# Mutating a minibinder against a DUF4145 domain-containing protein

## The starting design

The starting design is a helical minibinder of 79 residues. It lays its first two helices against a mostly helical surface of its target, a DUF4145 domain-containing protein from Pseudomonadota.

Target sequence: MTTGFSTNHDIFQRLKAIFLAAKEDYEGGYIFSIRSLVQAEIFDSELEQAGELLRAGYVGAAAVIAGVVLETALRDSCSQRSIDMGKLDKMNADMAKAGVYSILVQKQITAFADIRNNAAHGNYEKFNNDDIVSMISRIERILAEHLGN

Starting binder: SPSSIDRREIILIANLLFRAVRNGADEAIENLISFLAHSGLVDEEDARKAVKKLKENVEKNPEEAFEEFLEDLLELMDQ

This is the structural model for those sequences.
């Protein structure tokens, strides 16, 4: 089912227009990578950008972004499977119960949700750079292997 | 003053908030707002006002709502 996707082309045209209108005030390097968002699964491109932020030292941002991408992908997968959308922990449990992925994957997703929550609340002592490298990589594989991206 | 990478960070967060609002992903919305506030990028009250405005406008004209939202966040970051 493809409902709810207005075209990635529309999103790309919108972001391109904003960049051109604000060009003198902002650097445009990452705005032009939005072509890849339009031509690829939006989640994969957002995780690539989280990785770029991580490499630039923005560890908290990378953690929050990766965790939000994971929740959004999980929500989309629940909708496609007619599993009730709701809080992340409930969707995660229901997906595992439905056999979409193993209890091991369920526990990994729970751990990533905890990292996202800590990063969102400024509890940066709860994780380090290597934790987020692993988190992004594992989320990419979860999306590809279990959530249909 | 904000660096170019800080602006790219805000643009990405704005896009994620836009999608979260359209999808009704309330937990993601709260985490992103909380991050903007705790990171010092945008004041919490201002971020919440901007998201509320996005929620009110997104169904009528999603492209215009996103543009205004992104502009609002970038201006708030520069304060």
């Amino acid at each position: 089912m493809t409902t709810g996707f207005s075209t990635n082309h529309d999103i790309f045209q919108r972001l391109k227009a904003i960049f051109l209108a604000a060009k003198e005030d902002y650097e445009g390097g990452y705005i032009f990578s939005i072509r890849s968002l339009v031509q690829a699964e939006i989640f994969d491109s957002e995780l690539e950008q989280a990785g770029e932020l991580l490499r630039a030292g923005y560890v908290g941002a990378a953690a929050v972004i990766a965790g939000v991408v994971l929740e959004t992908a999980l929500r989309d997968s629940c909708s496609q499977r007619s599993i009730d959308m709701g809080k992340l922990d409930k969707m995660n449990a229901d997906m595992a119960k439905a056999g979409v992925y193993s209890i091991l994957v369920q526990k990994q997703i729970t751990a990533f949700a905890d990292i996202r929550n800590n990063a969102a609340h400024g509890n940066y002592e709860k994780f380090n750079n290597d934790d987020i490298v692993s988190m992004i990589s594992r989320i990419e594989r979860i999306l590809a292997e279990h959530l249909g991206n | 003053s904000p660096s170019s990478i800080d602006r790219r960070e805000i643009i990405l967060i704005a896009n994620l908030l836009f999608r979260a609002v359209r999808n009704g992903a309330d937990e993601a919305i709260e985490n992103l707002i909380s991050f903007l506030a705790h990171s010092g990028l945008v004041d919490e009250e201002d971020a919440r006002k901007a998201v509320k405005k996005l929620k009110e406008n997104v169904e009528k004209n999603p492209e215009e709502a996103f543009e205004e939202f992104l502009e609002d966040l970038l201006e708030l970051m520069d304060q």

On binder helix 1, L12, I13 and L16 gather around target I65, while R19 forms a salt bridge with target E46. On helix 2, A28 and L32 rest on target V68, and F35 lies against target G60, A61, V64 and A120.

Every structure and binding effect here is a computer prediction, not a measurement. Each mutant is built from and compared with the template, meaning the best design so far. Mutations are always in the binder, and target residues are marked as such.

## E63K and L74F

Q: E63 and L74, on helix 4, have no lasting contact with the target. What comes of reversing one's charge and making the other aromatic?

A: The result is a predicted loss, so the template stays. K63 only grazes target R35, and F74 finds no partner. The binder shifts, and its E27 loses a salt bridge to target R116. Any harm from these mutations is probably indirect.

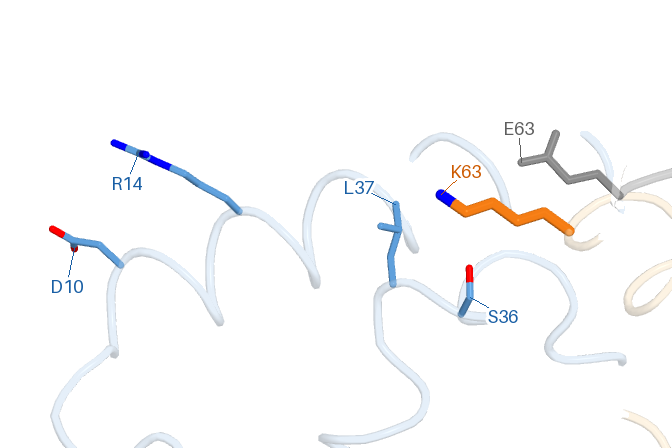
E63K near target R14, S36 and L37, with the old side chain gray, the new one orange and target residues blue. In every panel, a dashed line is a polar contact in that particular model; only those that persist from model to model count as bonds in the text.

## L12I

Q: L12, on helix 1, lies against target E46, Q49 and I65. Does swapping it for its isomer matter?

A: It brings a predicted gain, and L12I enters the template. The binder repositions, with I12 keeping target Q49 and I65 but leaving E46. Branching closer to the backbone may suit this partly nonpolar patch.

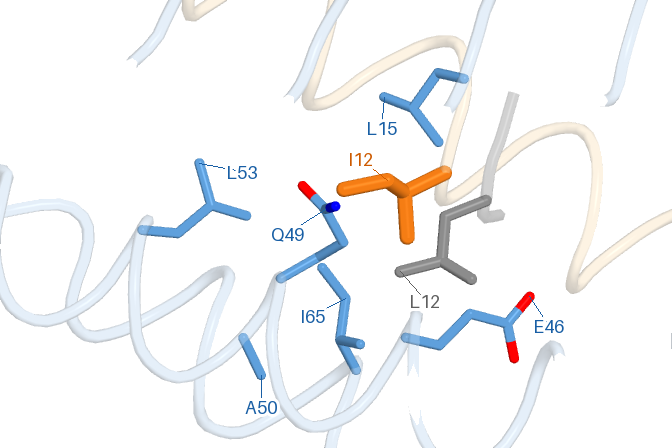
L12I with target E46, Q49, L53 and I65.

## R8H and L16Y

Q: On the template's helix 1, R8 touches target N8 and F12, and L16 touches target E46, I65 and V68. How do histidine and tyrosine fare?

A: A large predicted loss rules the pair out. H8 has no stable contact. Y16 meets target I65 and V69 and hydrogen-bonds to target Q49 and the E46 backbone. Fitting its bulky polar ring may be what displaces the binder, though R8H could share the blame.

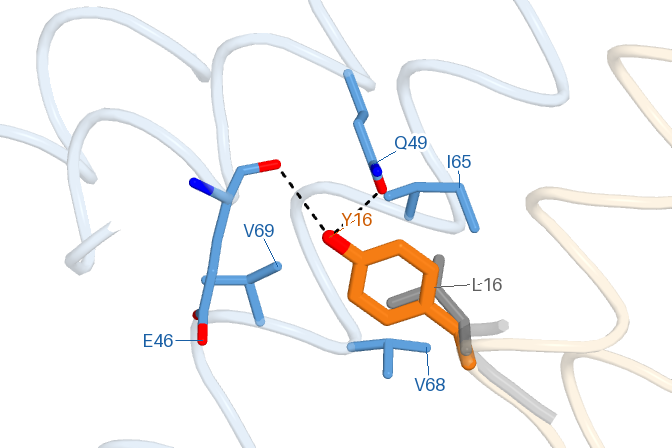
L16Y among target E46, Q49, I65, V68 and V69.

## E9L and F66L

Q: E9, on helix 1, rests on target Y58 and A61, while F66, on helix 4, has no regular target partner. What if both become leucine?

A: Predicted binding is about the same, and neither is kept. L9 retains only target A61, and L66 reaches target V38. As the binder moves, its R8 pairs with target E52 and its E27 parts from target R116, so the changes may cancel.

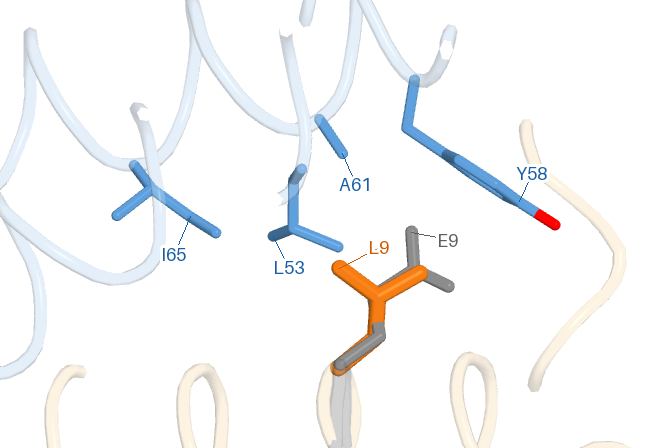
E9L near target L53, Y58 and A61, with the old binder overlaid on the new pose.

## E64Y and E67Y

Q: Neither of these helix 4 glutamates holds on to the target. What do two tyrosines do?

A: They make little predicted difference and are dropped. The binder shifts, but neither ring settles on the target, which probably explains why the extra aromatic surface adds nothing.

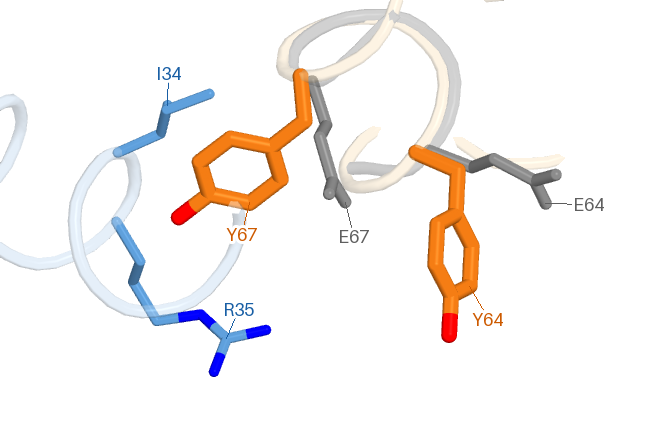
E64Y and E67Y with target I34 and R35, the old binder overlaid on the new pose.

## L70F

Q: L70, on helix 4, contacts target F19. What happens with phenylalanine in its place?

A: The mutant suffers a large predicted loss and is discarded. F70 makes no lasting target contact, and in the altered pose binder R19 leaves target F43. The contacts hardly explain so big an effect; perhaps the rigid ring disturbs the binder's own packing.

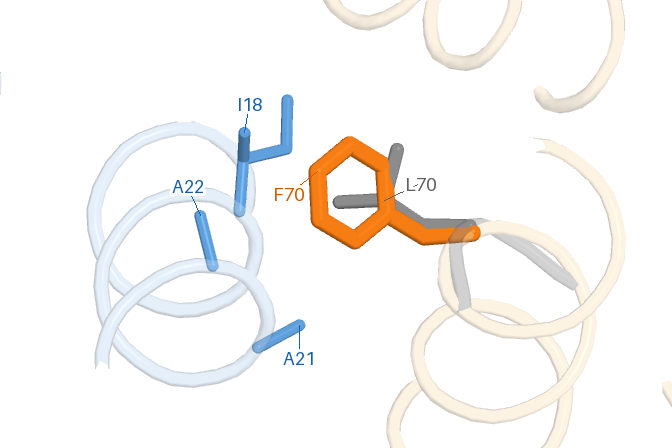
L70F with target I18, A21 and A22, the old binder overlaid on the new pose.

## N23Q and L70K

Q: N23, on helix 1, just brushes target R75, and L70 still contacts target F19. What follows from a longer amide at 23 and a lysine at 70?

A: A predicted gain follows, and both join the template. Q23 lies along target T72 and R75, hydrogen-bonding to target D76 and the T72 backbone. K70 has no stable partner, while binder R8 gains a salt bridge to target E52. Glutamine's reach is a plausible cause, but the two mutations cannot be separated.

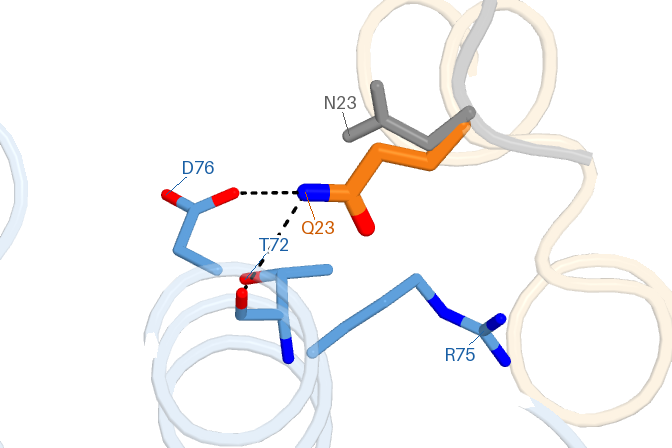
N23Q beside target T72, R75 and D76.

## A20S and H38N

Q: A20, on helix 1, lacks a consistent target contact, and H38, on helix 2, leans on target H121. How do serine and asparagine compare?

A: The prediction hardly moves, and the template stands. S20 skims target V68. N38 keeps target H121 and hydrogen-bonds to the target A120 backbone, suggesting that another polar group can replace histidine here.

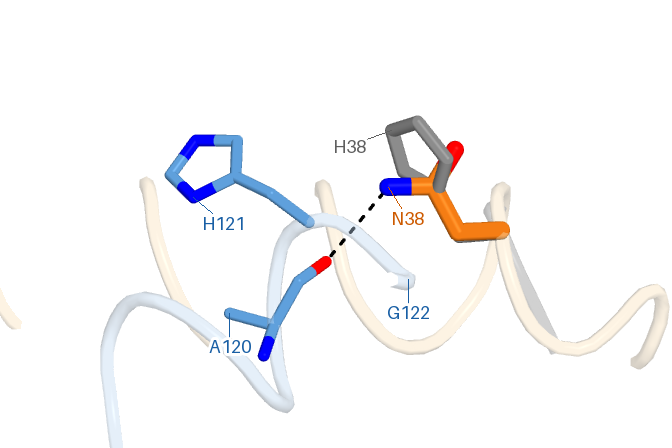
H38N beside target A120, H121 and G122.

## A25L and L32Q

Q: Loop residue A25 touches target R75, and L32, on helix 2, covers target V68. What if the first grows and the second turns polar?

A: The predicted loss is large, and both are rejected. The binder cannot be placed reliably, so there are no new contacts to read. Glutamine may suit the nonpolar valine poorly, leucine may crowd the loop, or both.

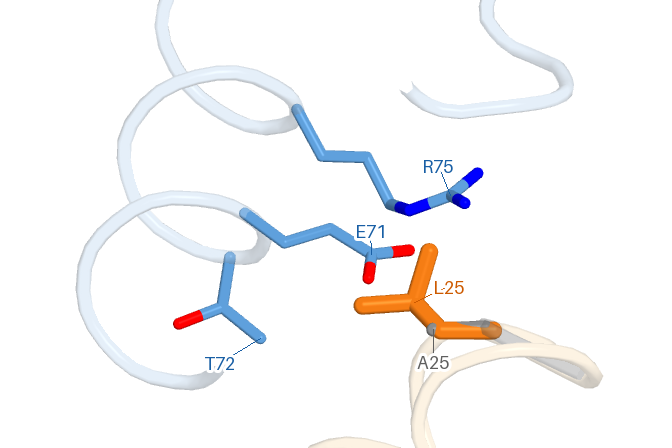
A25L near target E71, T72 and R75, with the mutant overlaid on the template's pose.

## A25Y and E27Q

Q: A25 sits against target R75. E27, on helix 2, touches target K87 and hydrogen-bonds to the target L88 backbone, but lies near the like charge of target E71. What do tyrosine and a neutral amide do?

A: They produce a large predicted loss and are set aside. No dependable binding arrangement emerges. Both mutants that enlarge A25 fare badly, hinting at limited room, although each carries a second mutation.

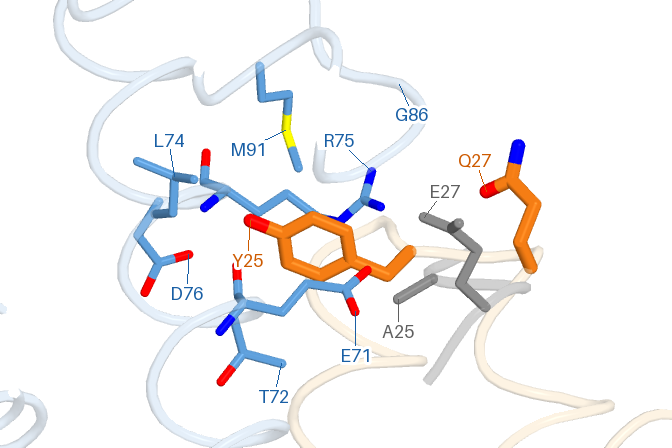
A25Y and E27Q near target E71, R75 and G86, with the mutant overlaid on the template's pose.

## I5G and E27Y

Q: I5, on helix 1, rests on target Y58, and E27 engages target K87 and L88. What comes of removing one side chain and making the other aromatic?

A: This mutant shows a large predicted loss, leaving the template unchanged. G5 scarcely reaches target Y58, which also loses its hydrogen bond with binder D6. Y27 gives up the glutamate's contacts and merely grazes target E71 and R116. Either lost foothold could be responsible.

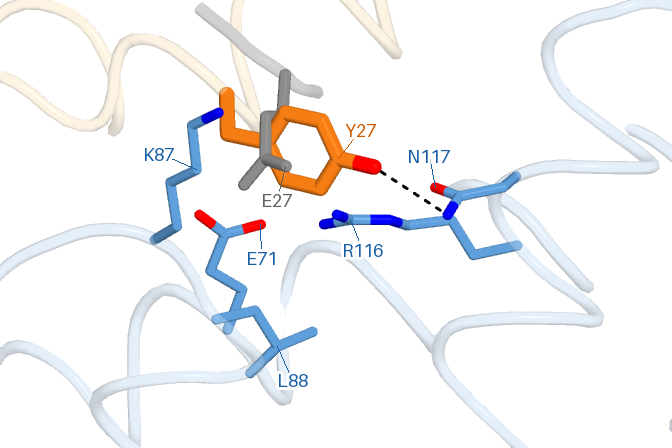
E27Y among target E71, K87, L88 and R116.

## L16A and N31D

Q: L16 covers target I65 and V68, and N31, on helix 2, touches target A120. How does the binder respond to alanine at 16 and an acid at 31?

A: Predicted binding stays roughly level, so the pair is not adopted. D31 forms a salt bridge with target R116, while A16 nearly loses touch with target I65 and V68. A useful charge pair may be offsetting weaker nonpolar packing.

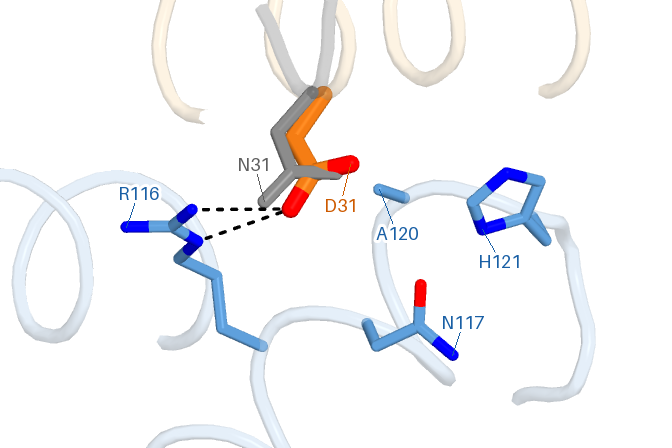
N31D with target R116, N117, A120 and H121.

## Q23M and F35Y

Q: Q23 hydrogen-bonds to target T72 and D76, and F35 lies over target G60, A61, V64 and A120. What if one loses its amide and the other acquires a hydroxyl?

A: Neither gain nor loss is predicted, and the template holds. M23 lies against target T72, R75 and D76 without hydrogen bonds. Y35 keeps most of the ring's contacts and adds a hydrogen bond to the target A61 backbone. Similar shapes may be enough at both sites.

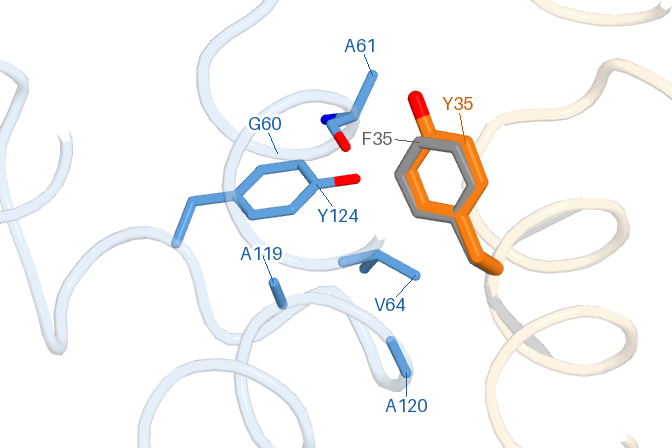
F35Y with target G60, A61, V64 and A120.

## E9I and N31D

Q: E9 touches target Y58 and A61, and N31 touches target A120. How does aspartate at 31 fare alongside isoleucine at 9?

A: Together they give a predicted gain and are carried forward. I9 nestles against target L53 and Y58. D31 pairs with target R116 and hydrogen-bonds to target N117, while binder S34 and H38 gain hydrogen bonds to the target backbone. Each new side chain seems matched to its surroundings, this time with binder L16 intact, but neither is tested alone.

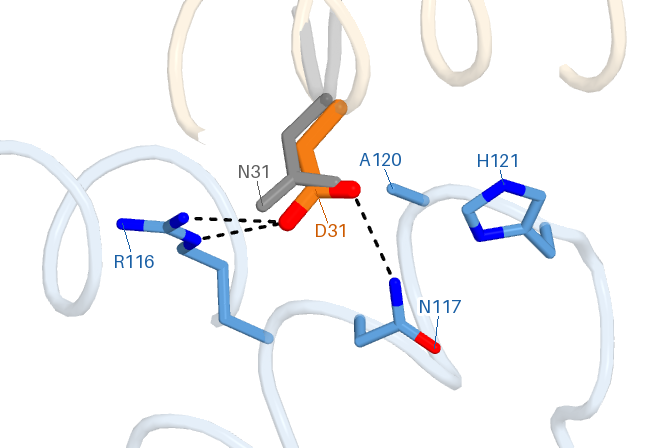
N31D beside target R116, N117, A120 and H121.

## I12V and H38S

Q: I12 contacts target Q49 and I65. H38 touches target H121 and G122, hydrogen-bonding to the former's backbone. Does shrinking both matter?

A: Very little changes in the prediction, and neither is retained. V12 holds target I65 alone, while S38 touches target H121 and bonds to the target A120 backbone. Valine branches as isoleucine does and serine still hydrogen-bonds, which may explain the tolerance.

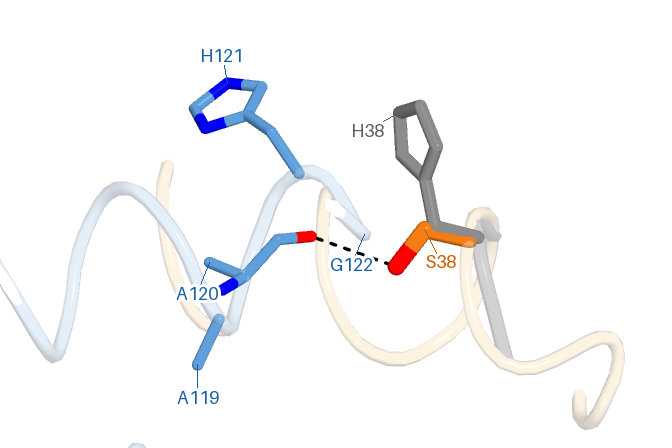
H38S near target A120, H121 and G122.

## S3T

Q: S3, in the loop before helix 1, has only a glancing contact with target Y58. What does an added methyl group do?

A: It is about neutral in the prediction, so serine stays. T3 makes the same faint contact and is probably too peripheral to matter.

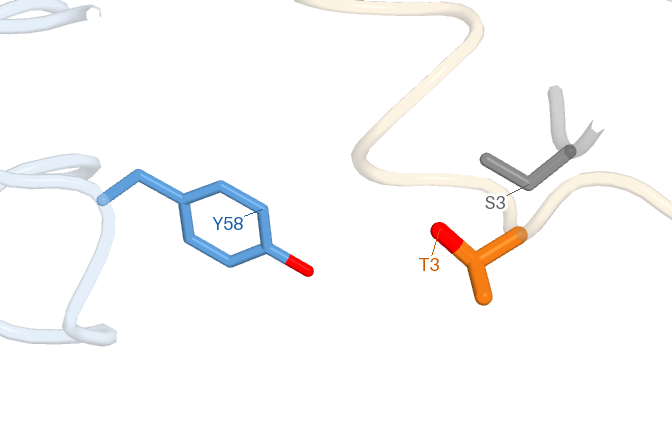
S3T near target Y58.

## Q23D

Q: Q23 now lies against target R75 and hydrogen-bonds to target D76. How does a shorter, acidic side chain compare?

A: The two come out about even in predicted binding, and glutamine remains. D23 keeps target R75 but loses the bond to target D76. That bond therefore looks dispensable, a caution against crediting the earlier gain to glutamine's reach alone.

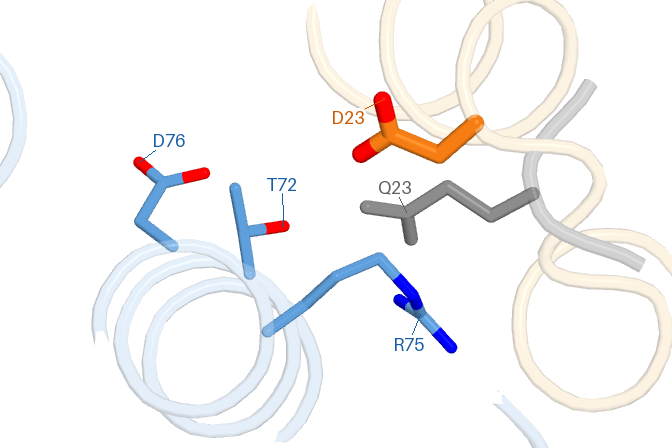
Q23D with target T72, R75 and D76.

## The final design

The best design carries E9I, L12I, N23Q, N31D and L70K. It shows a large predicted gain over the start, and its interface is modelled with confidence.

Final binder: SPSSIDRRIIIIIANLLFRAVRQGADEAIEDLISFLAHSGLVDEEDARKAVKKLKENVEKNPEEAFEEFKEDLLELMDQ

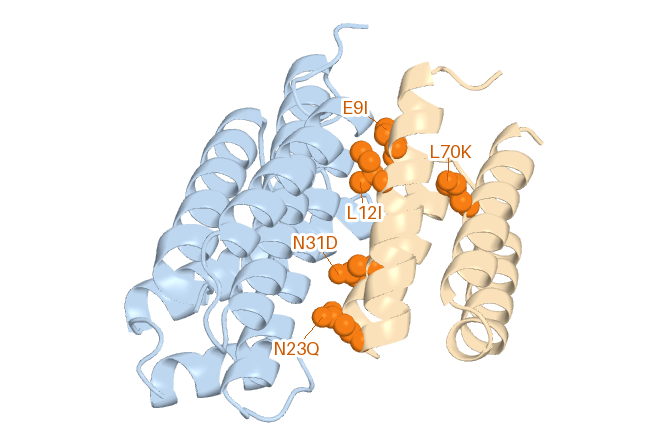
The whole final complex, with the target pale blue, the binder pale orange and side chains that differ from the start as orange spheres.

## What this target wants

The predictions favor a nonpolar strip on binder helix 1, with I5 and I9 on target Y58 and I12 and L16 on target I65. Helix 2 extends it with L32 on target V68 and an aromatic ring at 35 over target A61 and V64.

Around this core, the favored design has complementary charges: binder R8, R19 and D31 pair with target E52, E46 and R116, respectively. Binder E27, S34 and H38 hydrogen-bond to the target backbone. Position 23 accepts several side chains that lie against target R75, and 38 accepts smaller polar ones.

The predictions argue against phenylalanine at binder position 70 and show no benefit from adding aromatics elsewhere on helix 4. Less certainly, because these mutations come in pairs, they discourage tyrosine at 16, bulk at 25, a polar residue at 32, and giving up I5, R8 or E27.